Minibinder variants against phosphoadenosine phosphosulphate reductase

The target was a protein from Enterobacterales that contains a phosphoadenosine phosphosulphate reductase domain, and the sequence used may cover just one domain. The site consisted of a strand near the end of that sequence, together with the helices and loops around it.

The target sequence: MTENVQKRIKIPLGIDVLSATKLRIKKVFDVFDRITLSFSGGKDSTVMFHLVADEARRRGRKFSVLFIDWEVQYHSTITHVAEMRELYTDCTEDFYWICLPLTTVNGVSAIQPEWIAWERNADWIRNPPDGAITDYEHFPFYQYGMTFESFIPAFNKWFSAGEPSAIMVGIRTDES

The starting minibinder, 65 residues long: QAKESVILFIPFNQNDEDDKKGPLTDKEIWRLIKKLKAAKDPKEIERLVKRLNTSPNVQVDRHKQ

Backbone model:
């Protein structure tokens, strides 16, 4: 009883998850030439970024990154994302830092059913960082204020350029 | 000829969430992805896409061109 509490059996944090994640990343690089990582700047996606970059470096390959910047991000998050971009310039092909007006619907509140980041002709909370995509003409599929739910499939289609592609997304276990 | 984007949801928690209770194991998913890349028959491609899309750990978007 007391011994069981002191020797609480704990799977070493991250070992089995890291092994499964690394295996899946290896298979992605084995099967696909065109690869993106959906990066949020959070802890889970940061671990994923390091793991994908390590595999890319081992193979002498590159991958692309998609980061949706919602304008109302913590400064520490933005600083972190910029540091990650700089750290891995040797193994990233394109770092898509999106500072485009995107609408969220029913994700903000019932009183304000729509919200737009980087709203045209508005005073923004901060300036887009250097190298961010702010040009509405950058993607031929982009339409001002399109929803996030429309943007992601259109980006994936555009990125694939008619070839098979893989998009890696790091998720928490409580997502479905 | 159809082209496919494959979205892979990679779990970070080692508890009971690694396969999301789907009908396909990770090994089966990769076997089907490899078959999909090699497939030429539109009916076979459609069948493979439908089967892959039953899993919460993968999403196949077809880009018909």
């Amino acid at each position: 009883m007391t011994e069981n509490v002191q020797k609480r059996i704990k799977i070493p944090l991250g070992i089995d998850v890291l092994s499964a994640t690394k295996l899946r990343i290896k298979k992605v690089f084995d099967v696909f030439d065109r690869i993106t990582l959906s990066f949020s700047g959070g802890k889970d996606s940061t671990v994923m970024f390091h793991l994908v970059a390590d595999e890319a470096r081992r193979r002498g390959r590159k991958f692309s990154v998609l980061f949706i910047d919602w304008e109302v991000q913590y400064h520490s998050t933005i600083t972190h994302v910029a540091e990650m971009r700089e750290l891995y310039t040797d193994c990233t092909e394109d770092f898509y830092w999106i500072c485009l007006p995107l609408t969220t619907v029913n994700g903000v509140s019932a009183i304000q059913p729509e919200w737009i980041a980087w709203e045209r002709n508005a005073d923004w909370i901060r300036n887009p960082p250097d190298g961010a995509i702010t040009d509405y003409e950058h993607f031929p599929f982009y339409q001002y204020g399109m929803t996030f739910e429309s943007f992601i499939p259109a980006f994936n289609k555009w990125f694939s350029a008619g070839e098979p592609s893989a998009i890696m997304v790091g998720i928490r276990t409580d997502e479905s | 000829q159809a082209k496919e984007s494959v979205i892979l949801f990679i779990p970070f928690n080692q508890n009971d969430e690694d396969d999301k209770k789907g009908p396909l194991t990770d090994k089966e998913i990769w076997r089907l992805i490899k078959k999909l890349k090699a497939a030429k028959d539109p009916k076979e491609i459609e069948r493979l896409v439908k089967r892959l899309n039953t899993s919460p750990n993968v999403q196949v978007d077809r880009h018909k061109q």

All the structures and binding effects described here were computed predictions, and none was measured. Each round mutated the best design so far, called the reference, and was judged against it.

Round one combined p.Glu4Val + p.Asp26Phe. Glu4, in the binder's first strand, paired its backbone with target Ser165, while Asp26, in the binder's first helix, formed a salt bridge with target Arg24. The variant was expected to be a far stronger binder and became the reference. Val4 kept the backbone hydrogen bond, and Phe26 lay against Arg24. Nearby, binder Trp30 exchanged its contacts with target Val31 and Phe32 for one with Arg24. Valine suits strands, and an aromatic ring can stack on arginine, so either mutation could have contributed.

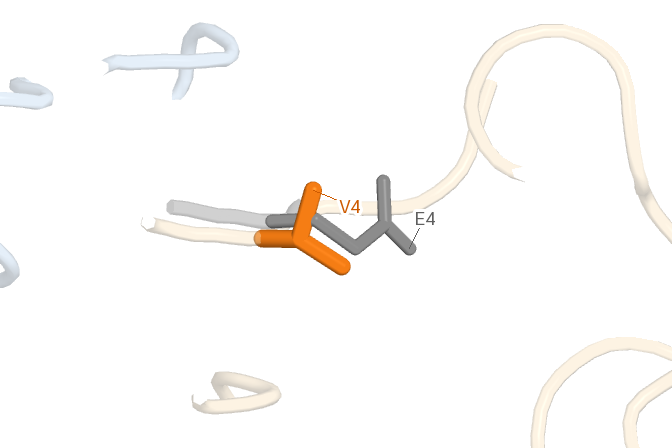
The p.Glu4Val mutation, with the old side chain gray and the new one orange; target residues, blue in other close-ups, were too distant to draw. In every panel, a dashed line is a polar contact in that particular model; some don't hold up in repeat predictions, and the text doesn't count them.

Round two tried p.Asn13Pro in the loop after the first strand, where the asparagine rested against target Thr173 and hydrogen-bonded to it, backbone included. A much weaker binder was expected. The proline only grazed target Asp44, and binder Phe12 lost contact with target Gly170. Proline cannot donate hydrogen bonds and restricts the backbone, which probably suited this loop poorly.

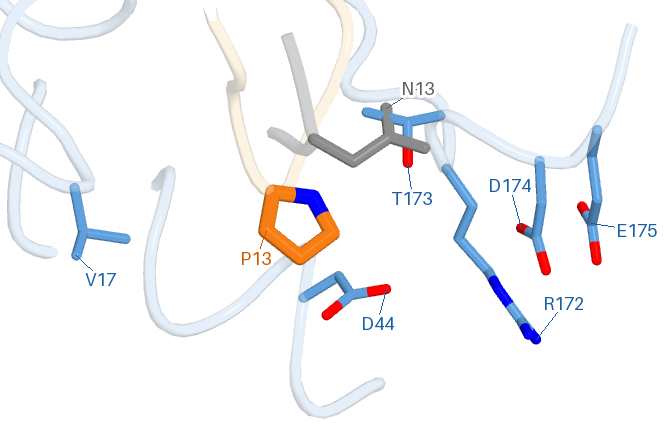
The p.Asn13Pro mutation with target Val17, Asp44 and Arg172 through Glu175.

In round three the mutation was p.Val6Lys. This first-strand valine touched target Phe32, and its backbone bonded to target Asn156, Ser165 and Ile167. The result was expected to be a far weaker binder. It could not be placed reliably on the target, but a long, charged side chain was plausibly a poor substitute for a compact, nonpolar one beside Phe32.

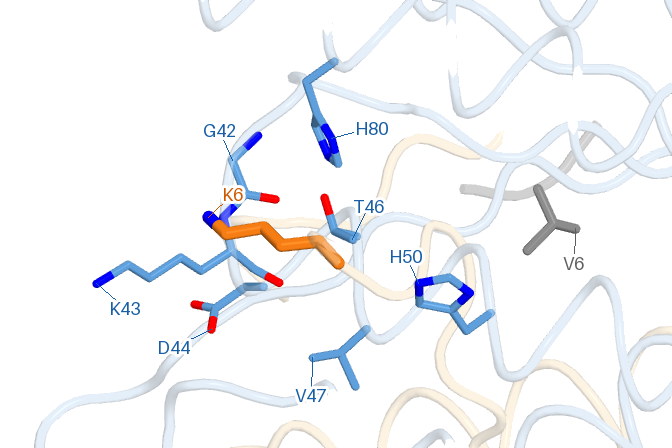
The p.Val6Lys variant laid onto the reference's pose, with target Gly42, Lys43, Asp44, Thr46, Val47, His50 and His80.

Round four introduced p.Gln14Trp at a loop position that only brushed target Val17, Ala20, Arg24 and Thr173. This design was expected to be a much weaker binder. Tryptophan brushed the same residues, and binder His63 gained a hydrogen bond to target Ser160, so the contacts did not explain the decline.

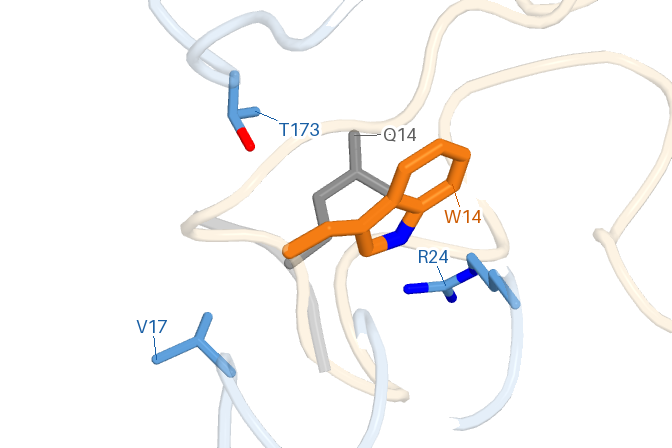
The p.Gln14Trp mutation with target Val17, Arg24 and Thr173.

Round five made p.Ile10His in the first strand. The isoleucine sat against target Arg24, Met48 and Met168 and paired its backbone with target Val169 and Ile171. The expectation was a far weaker binder, and no dependable arrangement of the complex emerged. A polar ring probably matched the methionines less well than isoleucine, whose branched shape also favors a strand.

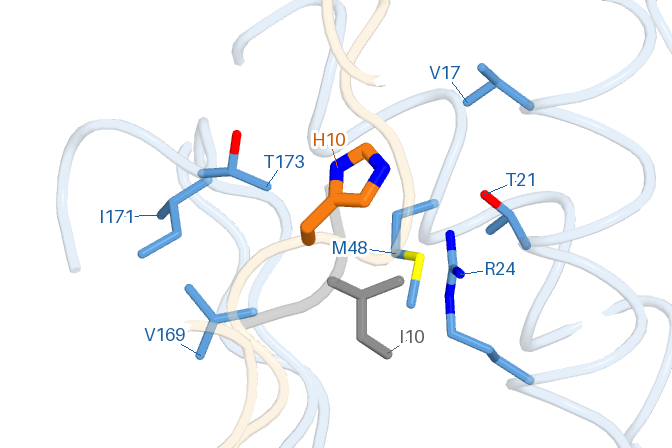
The p.Ile10His mutation among target Val17, Thr21, Arg24, Met48, Val169, Ile171 and Thr173.

Round six moved to the binder's second strand with p.His63Phe, where the histidine leaned on target Lys157. The variant was expected to be a weaker binder. Phenylalanine kept that contact and reached target Ser160, while a hydrogen bond to target Asn156 passed from the backbone of binder Val6 to binder Ser5. These polar surroundings may have preferred histidine, though the contacts gave no clear cause.

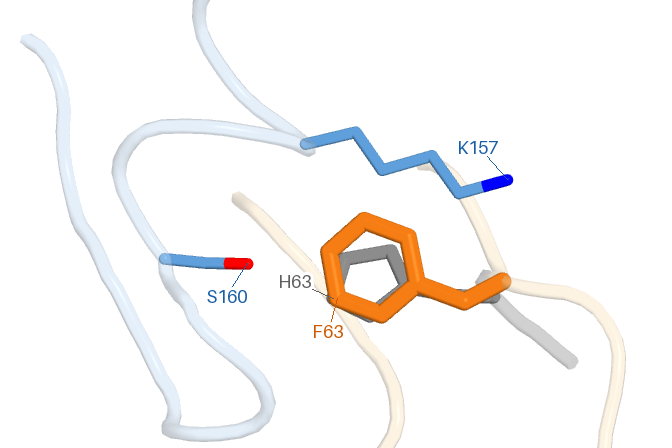
The p.His63Phe mutation beside target Lys157 and Ser160.

Round seven tested p.Ser5Gln, replacing a first-strand serine that nestled against target Asn156. A far weaker binder was expected from this change. Glutamine made only glancing contact with target Asn156, Lys157 and Ser165, and binder Val6 lost its backbone bond to Asn156. The longer side chain may have disturbed how the strand sat.

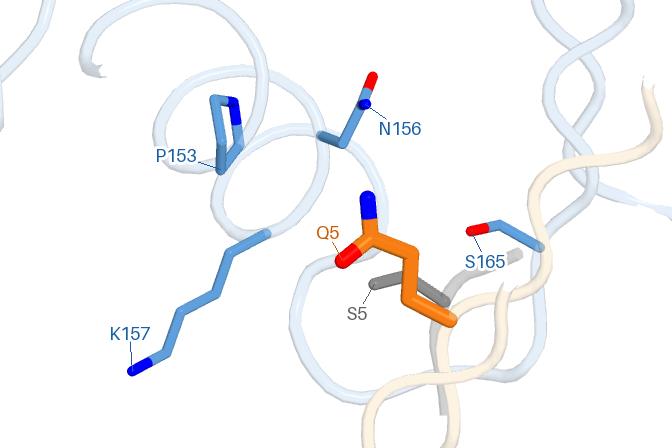
The p.Ser5Gln mutation with target Pro153, Asn156, Lys157 and Ser165.

Round eight paired p.Ser5Glu + p.Phe9Ile, changing the serine beside target Asn156 and a phenylalanine on the same strand that covered target Val169 and Ile171. Together they were expected to give a much weaker binder. The modelled placement was too uncertain to read contacts from. Added size and charge at position 5, loss of the ring at position 9, or both could have been responsible.

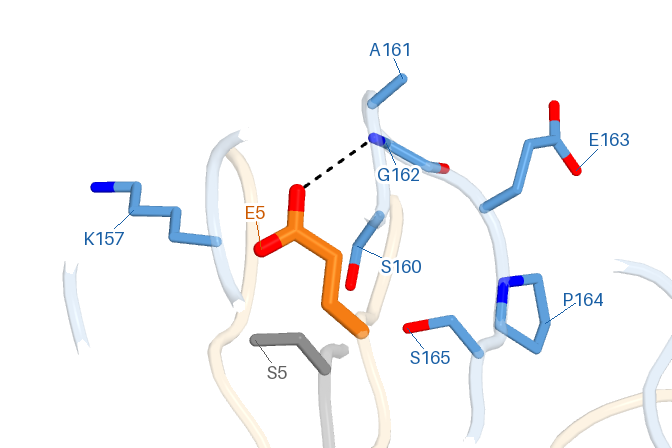
The p.Ser5Glu mutation with target Lys157 and Ser160 through Ser165.

Round nine brought p.Ser5Arg + p.Asn57Met. The serine again started against target Asn156, while Asn57, in a binder loop, scarcely reached target Ile171. This variant was expected to be a far weaker binder, with no trustworthy pose. Every replacement for Ser5 had been larger, which suggested a preference for a small residue, although only glutamine was tested alone.

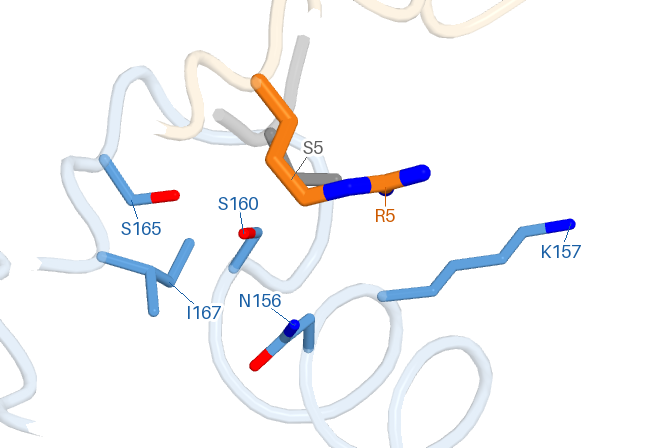
The p.Ser5Arg mutation with target Asn156, Lys157, Ser160, Ser165 and Ile167.

Round ten returned to the first helix with p.Phe26His, altering the ring that lay on target Arg24. The histidine version was expected to be a much weaker binder. It still touched Arg24, but binder Trp30 left that arginine for target Val31 and Phe32, as in the starting design. The larger, less polar phenyl ring probably covered Arg24 better, a reading that also fitted the replacement of aspartate in round one.

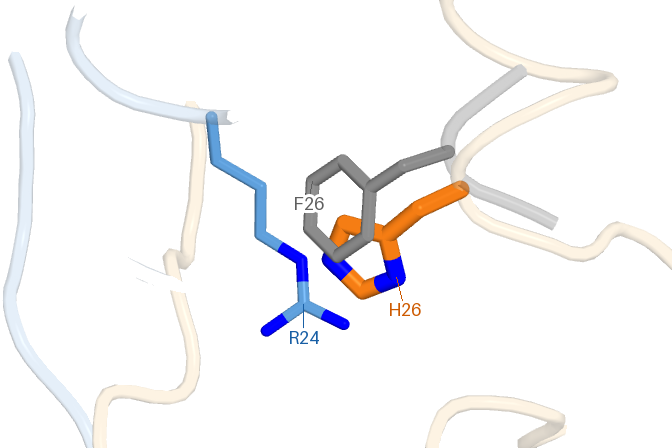
The p.Phe26His mutation beside target Arg24.

Round eleven made p.Trp30Phe one helical turn along, where the tryptophan contacted target Arg24, Lys27 and Val28. The design was expected to be a stronger binder, and it took over as the reference. Phenylalanine touched the same residues. The smaller ring may have fitted the target helix more comfortably, but the contacts alone did not show why.

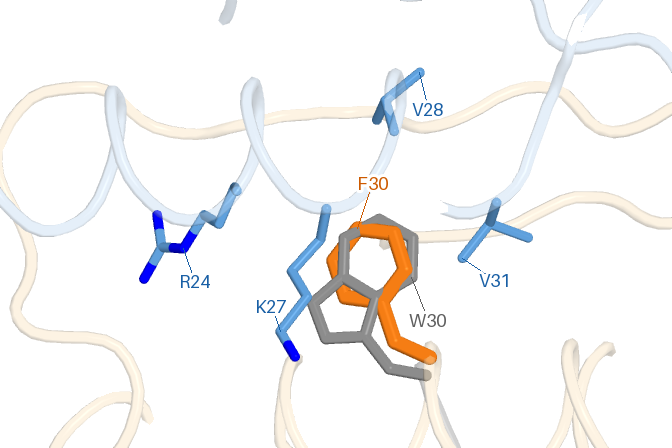
The p.Trp30Phe mutation with target Arg24, Lys27, Val28 and Val31.

Round twelve applied p.Phe12Gly just beyond the first strand. The phenylalanine lay among target Thr21, Asp44, Val47, Met48, Gly170 and Ile171, with backbone bonds to Thr21 and Ile171. Here a far weaker binder was expected. Glycine kept only faint contacts, and even distant binder Val4 lost its pairing with target Ser165. Removing the ring probably emptied a pocket and loosened the strand.

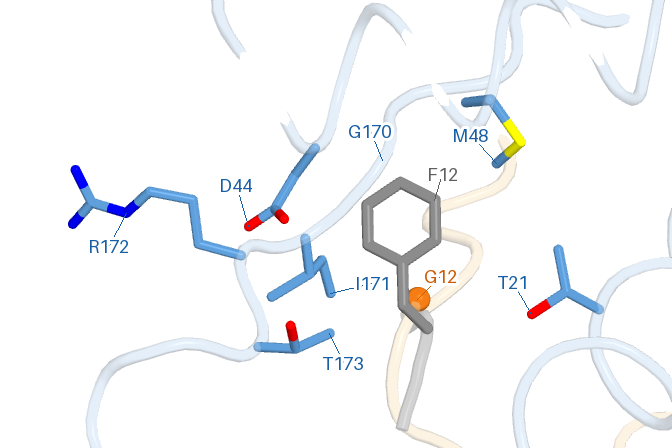
The p.Phe12Gly mutation with target Thr21, Asp44, Met48 and Gly170 through Thr173.

Round thirteen changed its neighbor with p.Pro11Ile. At the end of the first strand, this proline touched target Ile171 and accepted backbone hydrogen bonds from target Thr21 and Arg24. The variant was expected to be a much weaker binder, and its position on the target remained unresolved. Proline's rigidity may have held the backbone in shape for those bonds.

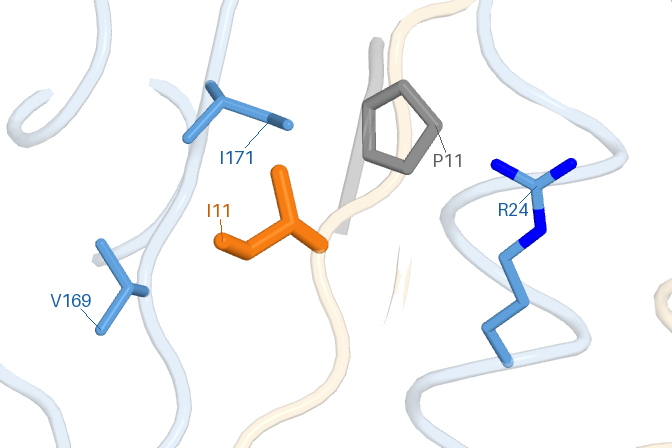
The p.Pro11Ile variant laid onto the reference's pose, with target Arg24, Val169 and Ile171.

Round fourteen tried p.Asn57Phe, at the loop residue that only skimmed target Ile171. A stronger binder was expected, and the mutation was carried forward. The ring settled against Ile171, plausibly giving that nonpolar side chain a better partner. Elsewhere, binder Ile10 reached target Thr21 and binder Asn13 gained backbone bonds with target Ala20 and Thr21, although binder Pro11 and Gln14 lost theirs to target Arg24. Methionine, also nonpolar, had been tried here only alongside p.Ser5Arg, so its own effect was unknown.

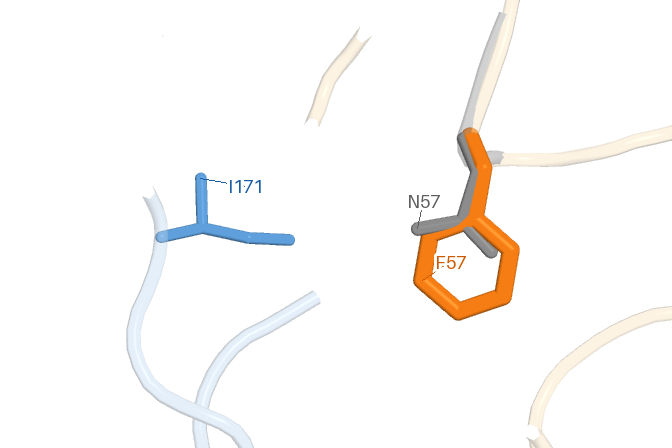
The p.Asn57Phe mutation beside target Ile171.

Round fifteen made p.Asp61Val in the second strand, where the aspartate lightly touched target Pro153. This was expected to be a weaker binder, so the reference stood. Valine only grazed target Asn156, while binder Ser5 and Val6 traded their contacts with Asn156 for new ones with target Ser165 and Ala166. The nonpolar side chain apparently found little to bury itself against.

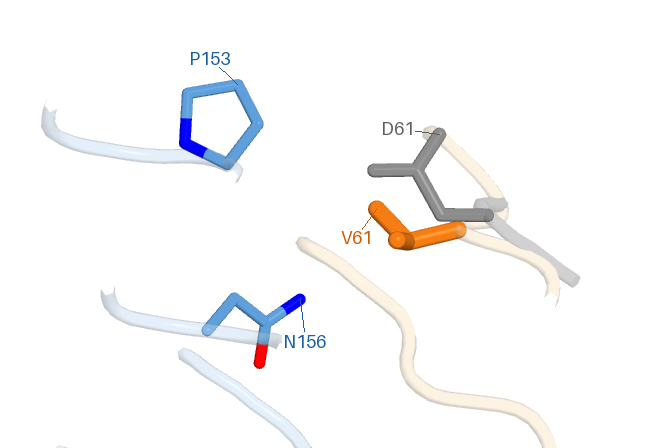
The p.Asp61Val mutation with target Pro153 and Asn156.

The best design overall came from round fourteen and carried p.Glu4Val + p.Asp26Phe + p.Trp30Phe + p.Asn57Phe. Its interface was predicted with confidence, and it was expected to be a far stronger binder than the start.

Its sequence: QAKVSVILFIPFNQNDEDDKKGPLTFKEIFRLIKKLKAAKDPKEIERLVKRLNTSPFVQVDRHKQ

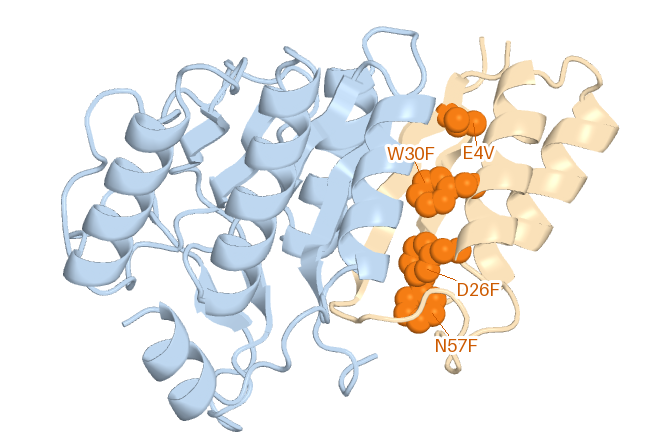
The whole final complex, with the target pale blue, the binder pale orange and the side chains that differ from the start as orange spheres.

For this target, the predictions favored a binder strand paired backbone to backbone with target Ser165 through Ile171. Along it they favored a small serine at position 5, branched nonpolar residues at 6 and 10 facing target Phe32, Met48 and Met168, and proline at 11. The following loop did best with a pocket-filling phenylalanine at 12 and a hydrogen-bonding asparagine at 13. Binder Val4 and Phe9 belonged to this arrangement too, though neither position was tested alone.

Around the strand, the predictions favored phenylalanine at binder positions 26 and 30, against the target helix bearing Arg24, and at 57, against target Ile171. They disfavored charged or polar replacements at 6, 10 and 26, a longer side chain at 5, and swapping proline out at 11, glycine in at 12 or proline in at 13. They also argued against adding nonpolar residues indiscriminately, since tryptophan at 14, valine at 61 and phenylalanine at 63 each lowered predicted binding.